A minibinder for bacterial cyclic pyranopterin monophosphate synthase

A lysine stood out at this site on cyclic pyranopterin monophosphate synthase, a bacterial enzyme of molybdenum cofactor biosynthesis. It projected from a helix between a hydrophobic patch and a strand, offering a binder both a charged tip and a greasy stem. All structures and binding outcomes described here were computed rather than measured.

The target sequence: MSIQSDDQPEKSTHLTHLDDHGNIHMVDVTDRPETVREAIAHGRVRMQAATLKLIENNQIAKGSVLEVAKIAGIMAAKQTPQIIPLCHPLPMTHIDLQFTIDSAAGLIFIEGRTRTNYKTGVDVEALTAVTVAALTIYDMCKGVDTTITLEQAYIAEKSGGKSGTVRFHPN

The starting binder, 72 residues long: MTVEELVKMLRGMVQATYHDFKPYLKDWSKEQKEILIEQIKIFIGNIVPGNSLDARALRKELLENFRAKVFQ

Computed backbone of the complex, before any changes:
Amino acid sequence: MSIQSDDQPEKSTHLTHLDDHGNIHMVDVTDRPETVREAIAHGRVRMQAATLKLIENNQIAKGSVLEVAKIAGIMAAKQTPQIIPLCHPLPMTHIDLQFTIDSAAGLIFIEGRTRTNYKTGVDVEALTAVTVAALTIYDMCKGVDTTITLEQAYIAEKSGGKSGTVRFHPN
Amino acid sequence: MTVEELVKMLRGMVQATYHDFKPYLKDWSKEQKEILIEQIKIFIGNIVPGNSLDARALRKELLENFRAKVFQ
């Protein structure tokens, strides 16, 4: 929360805030070094086994569901500054999405990998890719499966920032 | 930034996007490739805005070049 009143700290308070115009601000990265920065994001989509079989056999739509989701996720990652208001534009040098089907669990696992050589990280881009890929799978399959859920989108790893490599494993 | 530098940057963005998909293109059907082309058209429209003759010409060039690479 960044709310600030015209009166100063100990004597008053503001709601959300606020420079002279009441605005939130992007993080200033002017003085940071450019380094190679990478991120790995994970997500999963749960659905019925029958739906997974239709996906594997390309029986849902023109084009492969997973390859359409790959297009959607990669293109969304490239447009992340247009989607996430305080995310810096950056020259992403690589992005890829991979899918793994676990029929016994009723899941599609999604892994997004992003890389840049720049002054800030690429974790939001990786999560954007995974999230939009998952949304695309939902959209293409919802006509045949009303049970689809989007689950557990998170950053599994990021590297190249001040803290070095950071790993995260939910549960 | 000069106009020439801007155009070079925009061409680079589209070229980088082609390389992100290049490993998969040989296995994609015509229909899958056309889905990509429609998304690239939208992307190009976002990075090259406006209705000037120069903007329209640049968008057409970028899309035609991308399409040619996808279907080569």
């Amino acid at each position: 929360m960044s709310i600030q009143s015209d009166d100063q700290p100990e004597k008053s308070t503001h709601l959300t805030h606020l420079d002279d115009h009441g605005n939130i601000h992007m993080v200033d990265v002017t003085d940071r070094p450019e380094t190679v920065r990478e991120a790995i994001a994970h997500g999963r989509v749960r659905m019925q086994a029958a739906t997974l079989k239709l996906i594997e056999n390309n029986q849902i739509a023109k084009g492969s569901v997973l390859e359409v989701a790959k297009i959607a996720g990669i293109m969304a990652a490239k447009q992340t500054p247009q989607i996430i208001p305080l995310c810096h534009p950056l020259p992403m040098t690589h992005i890829d999405l991979q899918f793994t089907i676990d029929s016994a669990a009723g899941l599609i696992f999604i892994e997004g990998r992003t890389r840049t050589n720049y002054k800030t990280g690429v974790d939001v881009e990786a999560l954007t890719a995974v999230t939009v890929a998952a949304l695309t799978i939902y959209d293409m399959c919802k006509g045949v499966d009303t049970t689809i859920t989007l689950e557990q989108a998170y950053i599994a790893e990021k590297s190249g920032g001040k803290s070095g490599t950071v790993r995260f494993h939910p549960n | 930034m000069t106009v020439e530098e801007l155009v070079k940057m925009l061409r680079g963005m589209v070229q980088a996007t082609y390389h992100d998909f290049k490993p998969y293109l040989k296995d994609w059907s015509k229909e899958q490739k056309e889905i990509l082309i429609e998304q690239i058209k939208i992307f190009i429209g976002n990075i090259v805005p406006g209705n000037s003759l120069d903007a329209r010409a640049l968008r057409k060039e970028l899309l035609e070049n991308f399409r040619a690479k996808v279907f080569q």

That lysine was the target's K78, and the patch comprised I71, I74 and M75. From the binder's first helix, T17 and D20 met K78, F21 lay on the patch, and Y24 reached the target's K70, D96 and Q98. The binder's W28, in a loop, touched the target's E67 and I71, while its second helix ran along the target from S64 to Q79. Each mutant was made from the best design so far, called the reference, and compared with it.

The first mutant, F to Y at position 43, strengthened predicted binding. In the binder's second helix, both rings packed against the target's M75 and K78. A hydroxyl may suit the polar border of the patch, though the unchanged contacts did not explain the gain. Y43 entered the reference.

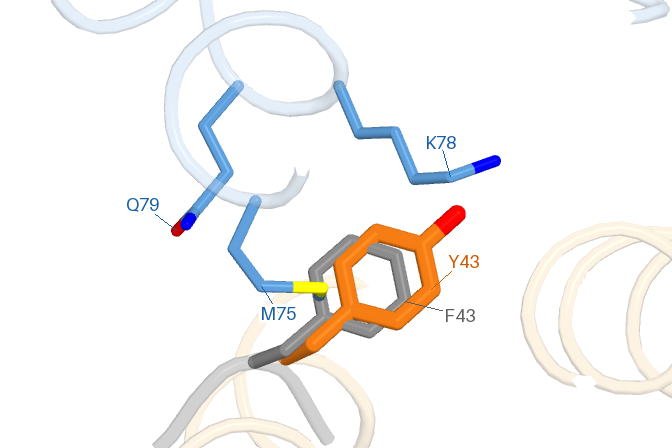
F to Y at position 43, with the old side chain in gray, the new one in orange, and the target's M75, K78 and Q79 in blue. The close-ups each come from a single predicted structure, whose polar contacts are dashed; a bond that most other predictions lack is treated as absent in the text.

Changing F to V at position 21 destabilized the modelled complex. Phenylalanine had spanned the target's I71, I74 and M75, whereas valine reached only I74, probably being too short to cover the patch. Among other shifts, the binder's Y24 lost its hydrogen bond to the target's K70, and the binder's Q39 moved from I71 to M75. The reference kept F21.

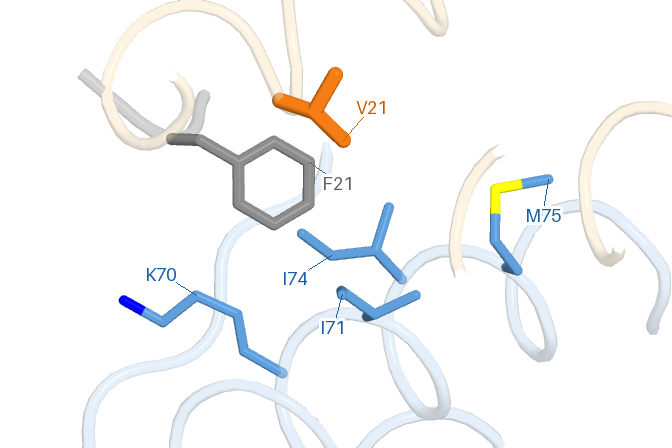
F to V at position 21, beside the target's K70, I71, I74 and M75.

Pairing D to L at position 20 with Y to R at position 43 was a large loss for predicted binding. D20 had formed a salt bridge with the target's K78 and hydrogen bonds with H94 and the backbone of I95, while Y43 had rested on M75 and K78. The mutant could not be placed reliably. Leucine cannot make those polar bonds, and arginine might repel K78, but the blame could not be divided. Neither edit was kept.

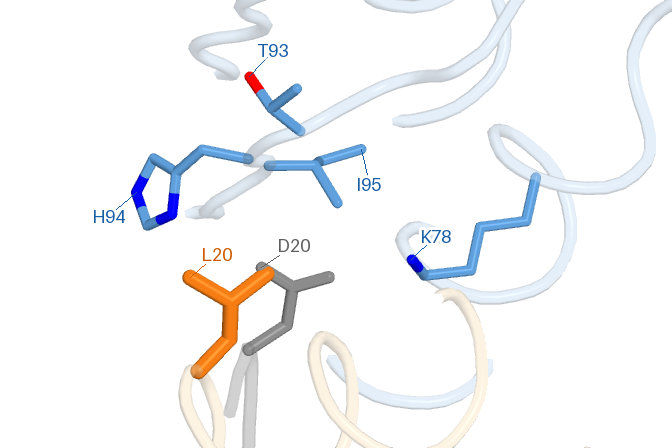
D to L at position 20, overlaid on the earlier design's pose, with the target's K78, T93, H94 and I95.

With L to Q at position 10 and I to V at position 40, computed affinity improved. Position 10, in the first helix, had no lasting contact with the target before or after. At position 40, in the second helix, the smaller valine still leaned on the target's M75. The contacts revealed no cause, and neither edit was tested alone. Both were carried forward.

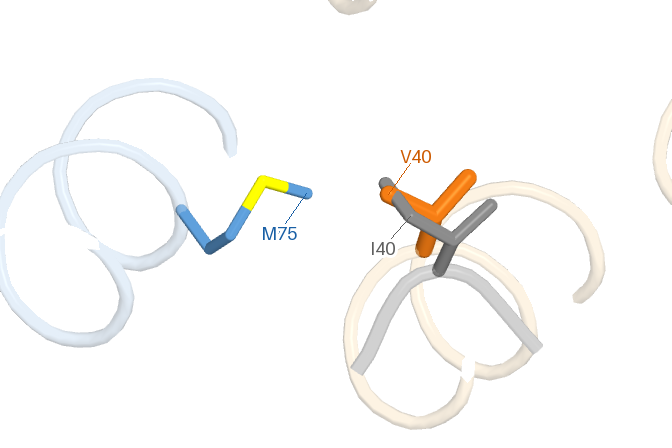
I to V at position 40, next to the target's M75.

For D to N at position 20, the prediction was much weaker binding than the reference. Asparagine hydrogen-bonded to the target's K78 and packed against I74 and I95, but the salt bridge and the hydrogen bonds to H94 and the I95 backbone were gone. Although similar in size to aspartate, it is neutral and replaces an acceptor oxygen with a donor group, which may have fitted these partners poorly. D20 stayed.

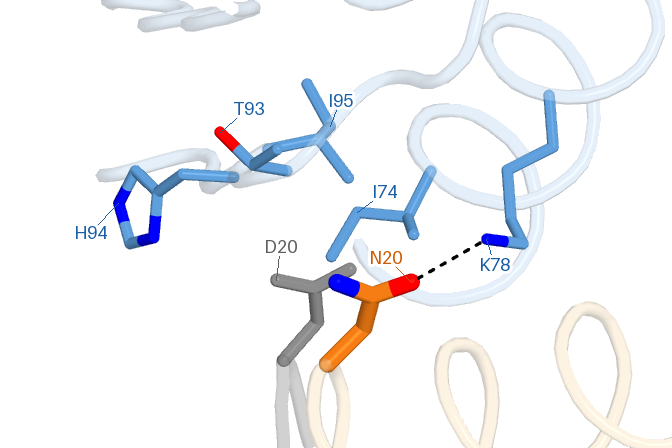
D to N at position 20, among the target's I74, K78, T93, H94 and I95.

Once it carried D to G at position 20 and W to F at position 28, the binder was expected to hold the target far more loosely. No trustworthy pose emerged. Glycine removed the side chain that had linked the target's K78 to the strand, and phenylalanine lacked the ring NH with which tryptophan, lying on the target's E67 and I71, had bonded to E67. Either loss could have mattered, and both edits were dropped.

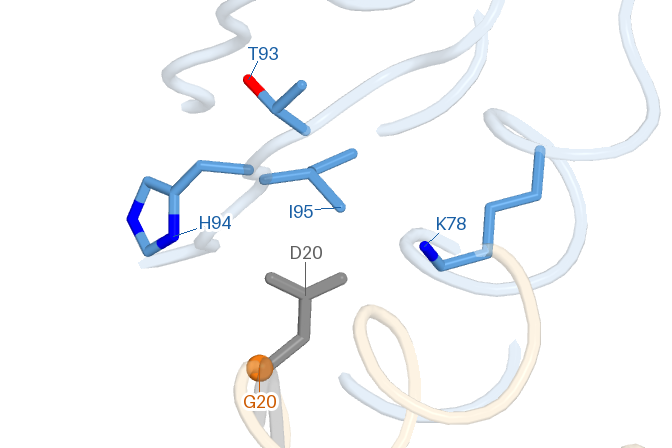
D to G at position 20, overlaid on the earlier design's pose, with the target's K78, T93, H94 and I95.

The edit Q to I at position 32 strengthened predicted binding. This second-helix glutamine had made hydrogen bonds in the starting design, but in the current reference it only packed against the target's E67, as isoleucine then did. A nonpolar side chain may have sat more comfortably on the glutamate's carbon stem, though the contacts did not settle the matter. I32 joined the reference.

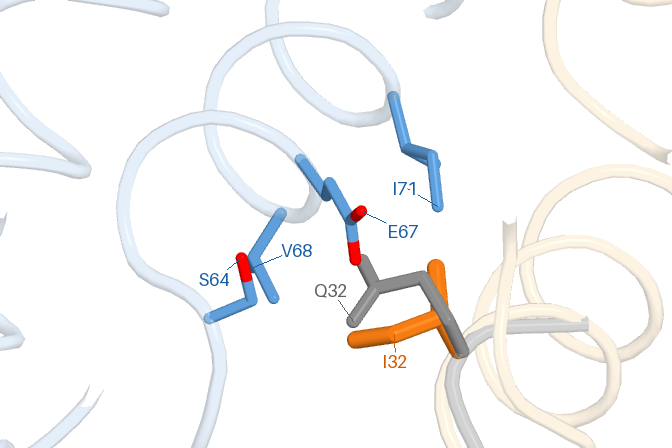
Q to I at position 32, with the old binder overlaid on the new pose, near the target's S64, E67, V68 and I71.

Combining D to S at position 20 with I to T at position 32 left the modelled complex about as stable as before. Serine hydrogen-bonded to the target's K78 but gave up the salt bridge and the bonds to the strand, and the binder's T17 lost its hydrogen bond to K78. Threonine stayed against the target's E67 and added a hydrogen bond to it. That bond may have compensated, or a small hydroxyl may be acceptable at position 20. Either way, a negative charge there was not indispensable in this pairing. The reference did not change.

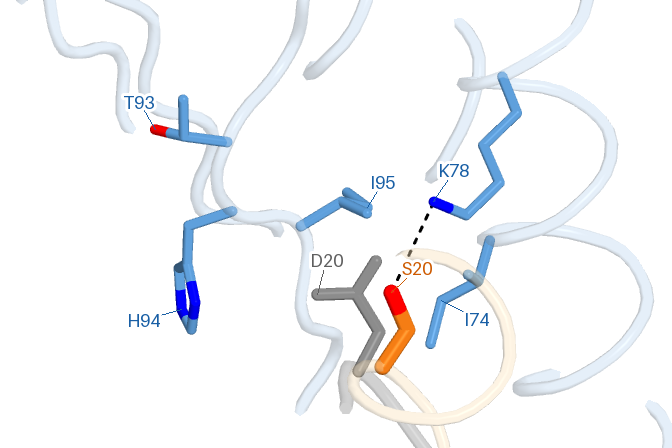
D to S at position 20, among the target's I74, K78, T93, H94 and I95.

Swapping V to P at position 3 was a non-event for predicted binding. Neither residue held a steady contact with the target. Proline often disrupts helices, but this one sat at the beginning of the first helix, where it is usually tolerated. The edit was not kept.

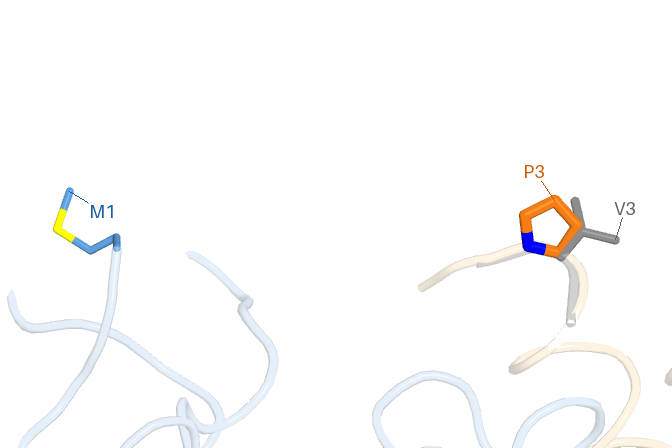
V to P at position 3, with the target's M1.

Computed affinity was essentially unaltered by T to I at position 2. This residue lay in the loop before the first helix and made no persistent target contact in either form, so its polarity probably mattered little. T2 remained.

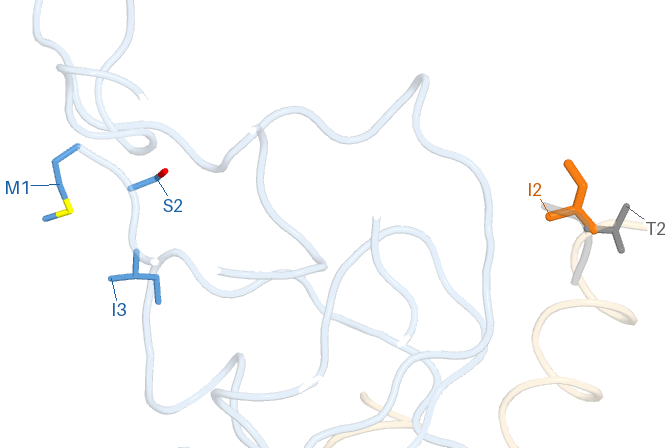
T to I at position 2, with the target's M1, S2 and I3.

For Y to D at position 24, predicted binding was about level with the reference. Tyrosine had hydrogen-bonded to the target's K70, D96 and Q98 and packed against K70 and D96. Aspartate engaged only K70, through packing and a salt bridge. Elsewhere, the binder's D20 and I32 gained packing on the target's I95 and S64, respectively. The new interactions may have roughly repaid the lost ones. The reference retained Y24.

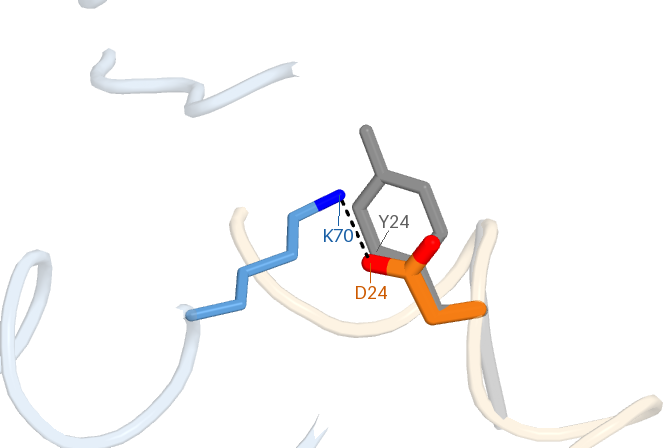
Y to D at position 24, with the old binder overlaid on the new pose, beside the target's K70.

With F to K at position 21, the binder was predicted to bind far more loosely. Its placement was too uncertain for new contacts to be read. Lysine would have brought a charge onto the target's I71, I74 and M75, where the ring had been. Together with the valine mutant, this suggested that the patch needed a partner both large and nonpolar. F21 stayed.

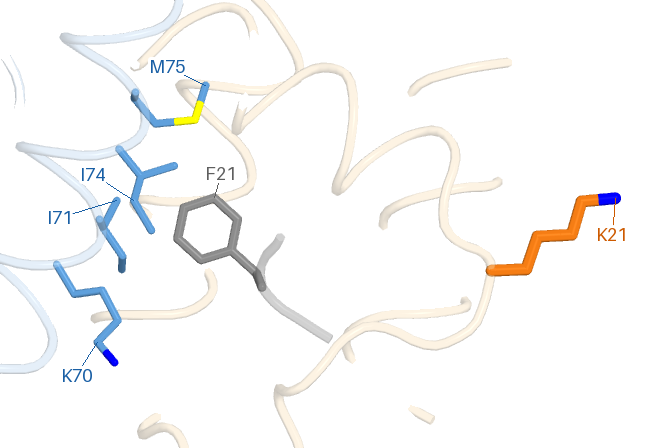
F to K at position 21, overlaid on the earlier design's pose, with the target's K70, I71, I74 and M75.

The edit I to V at position 42 left predicted binding about the same. In the second helix, isoleucine had no stable target contact and valine only grazed the target's Q79, so there was apparently little to gain or lose. It was set aside.

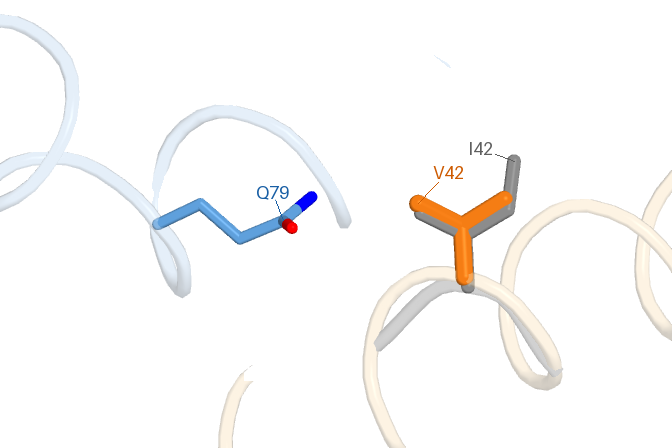
I to V at position 42, near the target's Q79.

Bringing together V to P at position 3 and Y to D at position 24 made little difference to the modelled complex's stability. Proline again formed no lasting contact, and aspartate again traded tyrosine's hydrogen bonds for a salt bridge with the target's K70. Edits that were neutral apart stayed neutral together, and neither was adopted.

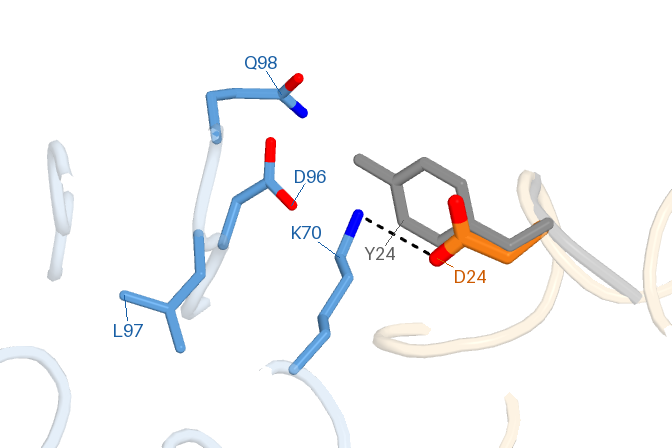
Y to D at position 24, with the target's K70, D96, L97 and Q98.

Changing I to S at position 42 was neither a gain nor a loss for predicted binding. Serine, like isoleucine, did not steadily engage the target. Tolerance of both valine and a small polar residue suggested a position outside the working interface. I42 remained.

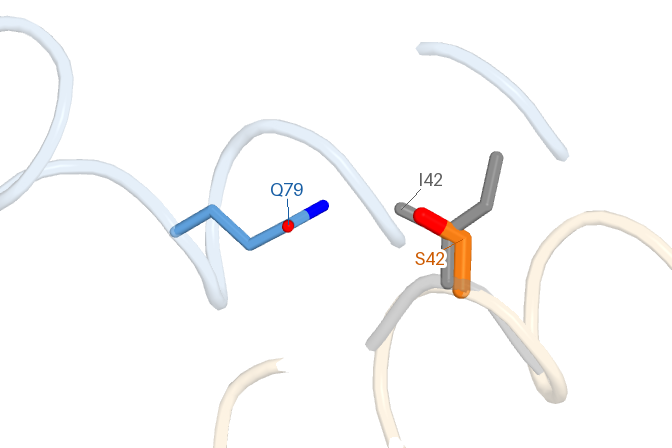
I to S at position 42, near the target's Q79.

After D to Y at position 27, computed affinity was much as before. At the end of the first helix, both residues merely brushed the target's E67, probably too lightly for charge or size to count. The reference kept D27.

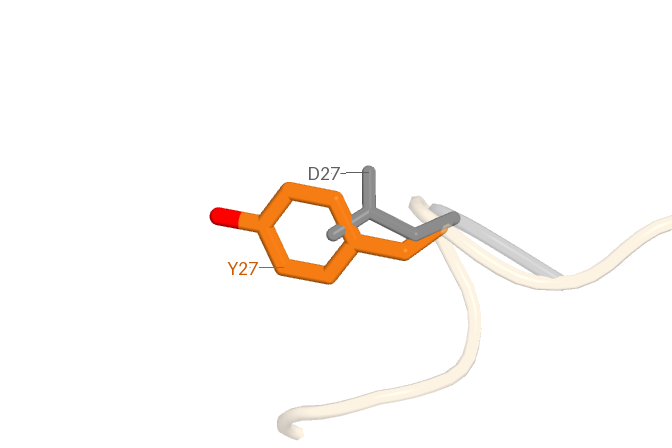
D to Y at position 27, with no target residue close enough to be drawn.

The best design overall carried F to Y at position 43, L to Q at position 10, I to V at position 40 and Q to I at position 32. Its predicted binding was far better than that of the start, and its interface was modelled with confidence.

The final sequence: MTVEELVKMQRGMVQATYHDFKPYLKDWSKEIKEILIEQVKIYIGNIVPGNSLDARALRKELLENFRAKVFQ

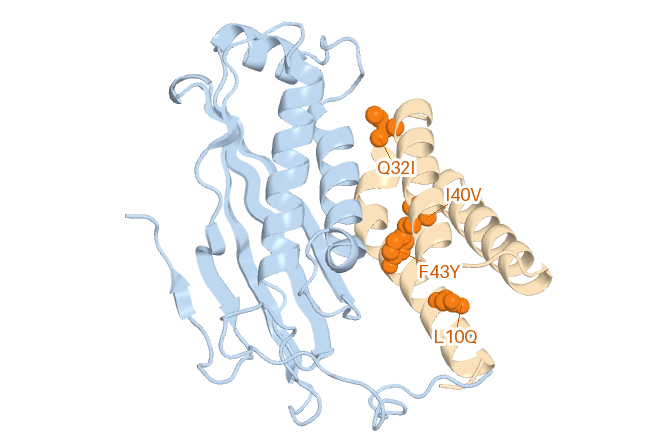
The final complex, with the target in pale blue, the binder in pale orange, and the side chains that differ from the start as orange spheres.

The predictions favored a binder that covered the hydrophobic patch and engaged the lysine beside it. At position 21, that meant a large nonpolar ring across the target's I71, I74 and M75. At position 20, aspartate gave the fullest connection to the target's K78, H94 and I95, although serine was tolerated alongside threonine at position 32. Tyrosine was preferred to phenylalanine at position 43, where it finally lay against the target's M75, K78 and Q79, and isoleucine to glutamine at position 32, against E67. Position 24 could meet the target's K70 with either tyrosine or aspartate. The binder's T17, W28, I35, L36, Q39, V40 and N46 completed the interface but were never tested singly, while the edits at positions 2, 3, 27 and 42 made little difference. The predictions argued against a small or charged residue at position 21 and against asparagine at position 20. They also cast doubt on leucine and glycine at position 20, though each was seen only with a second edit.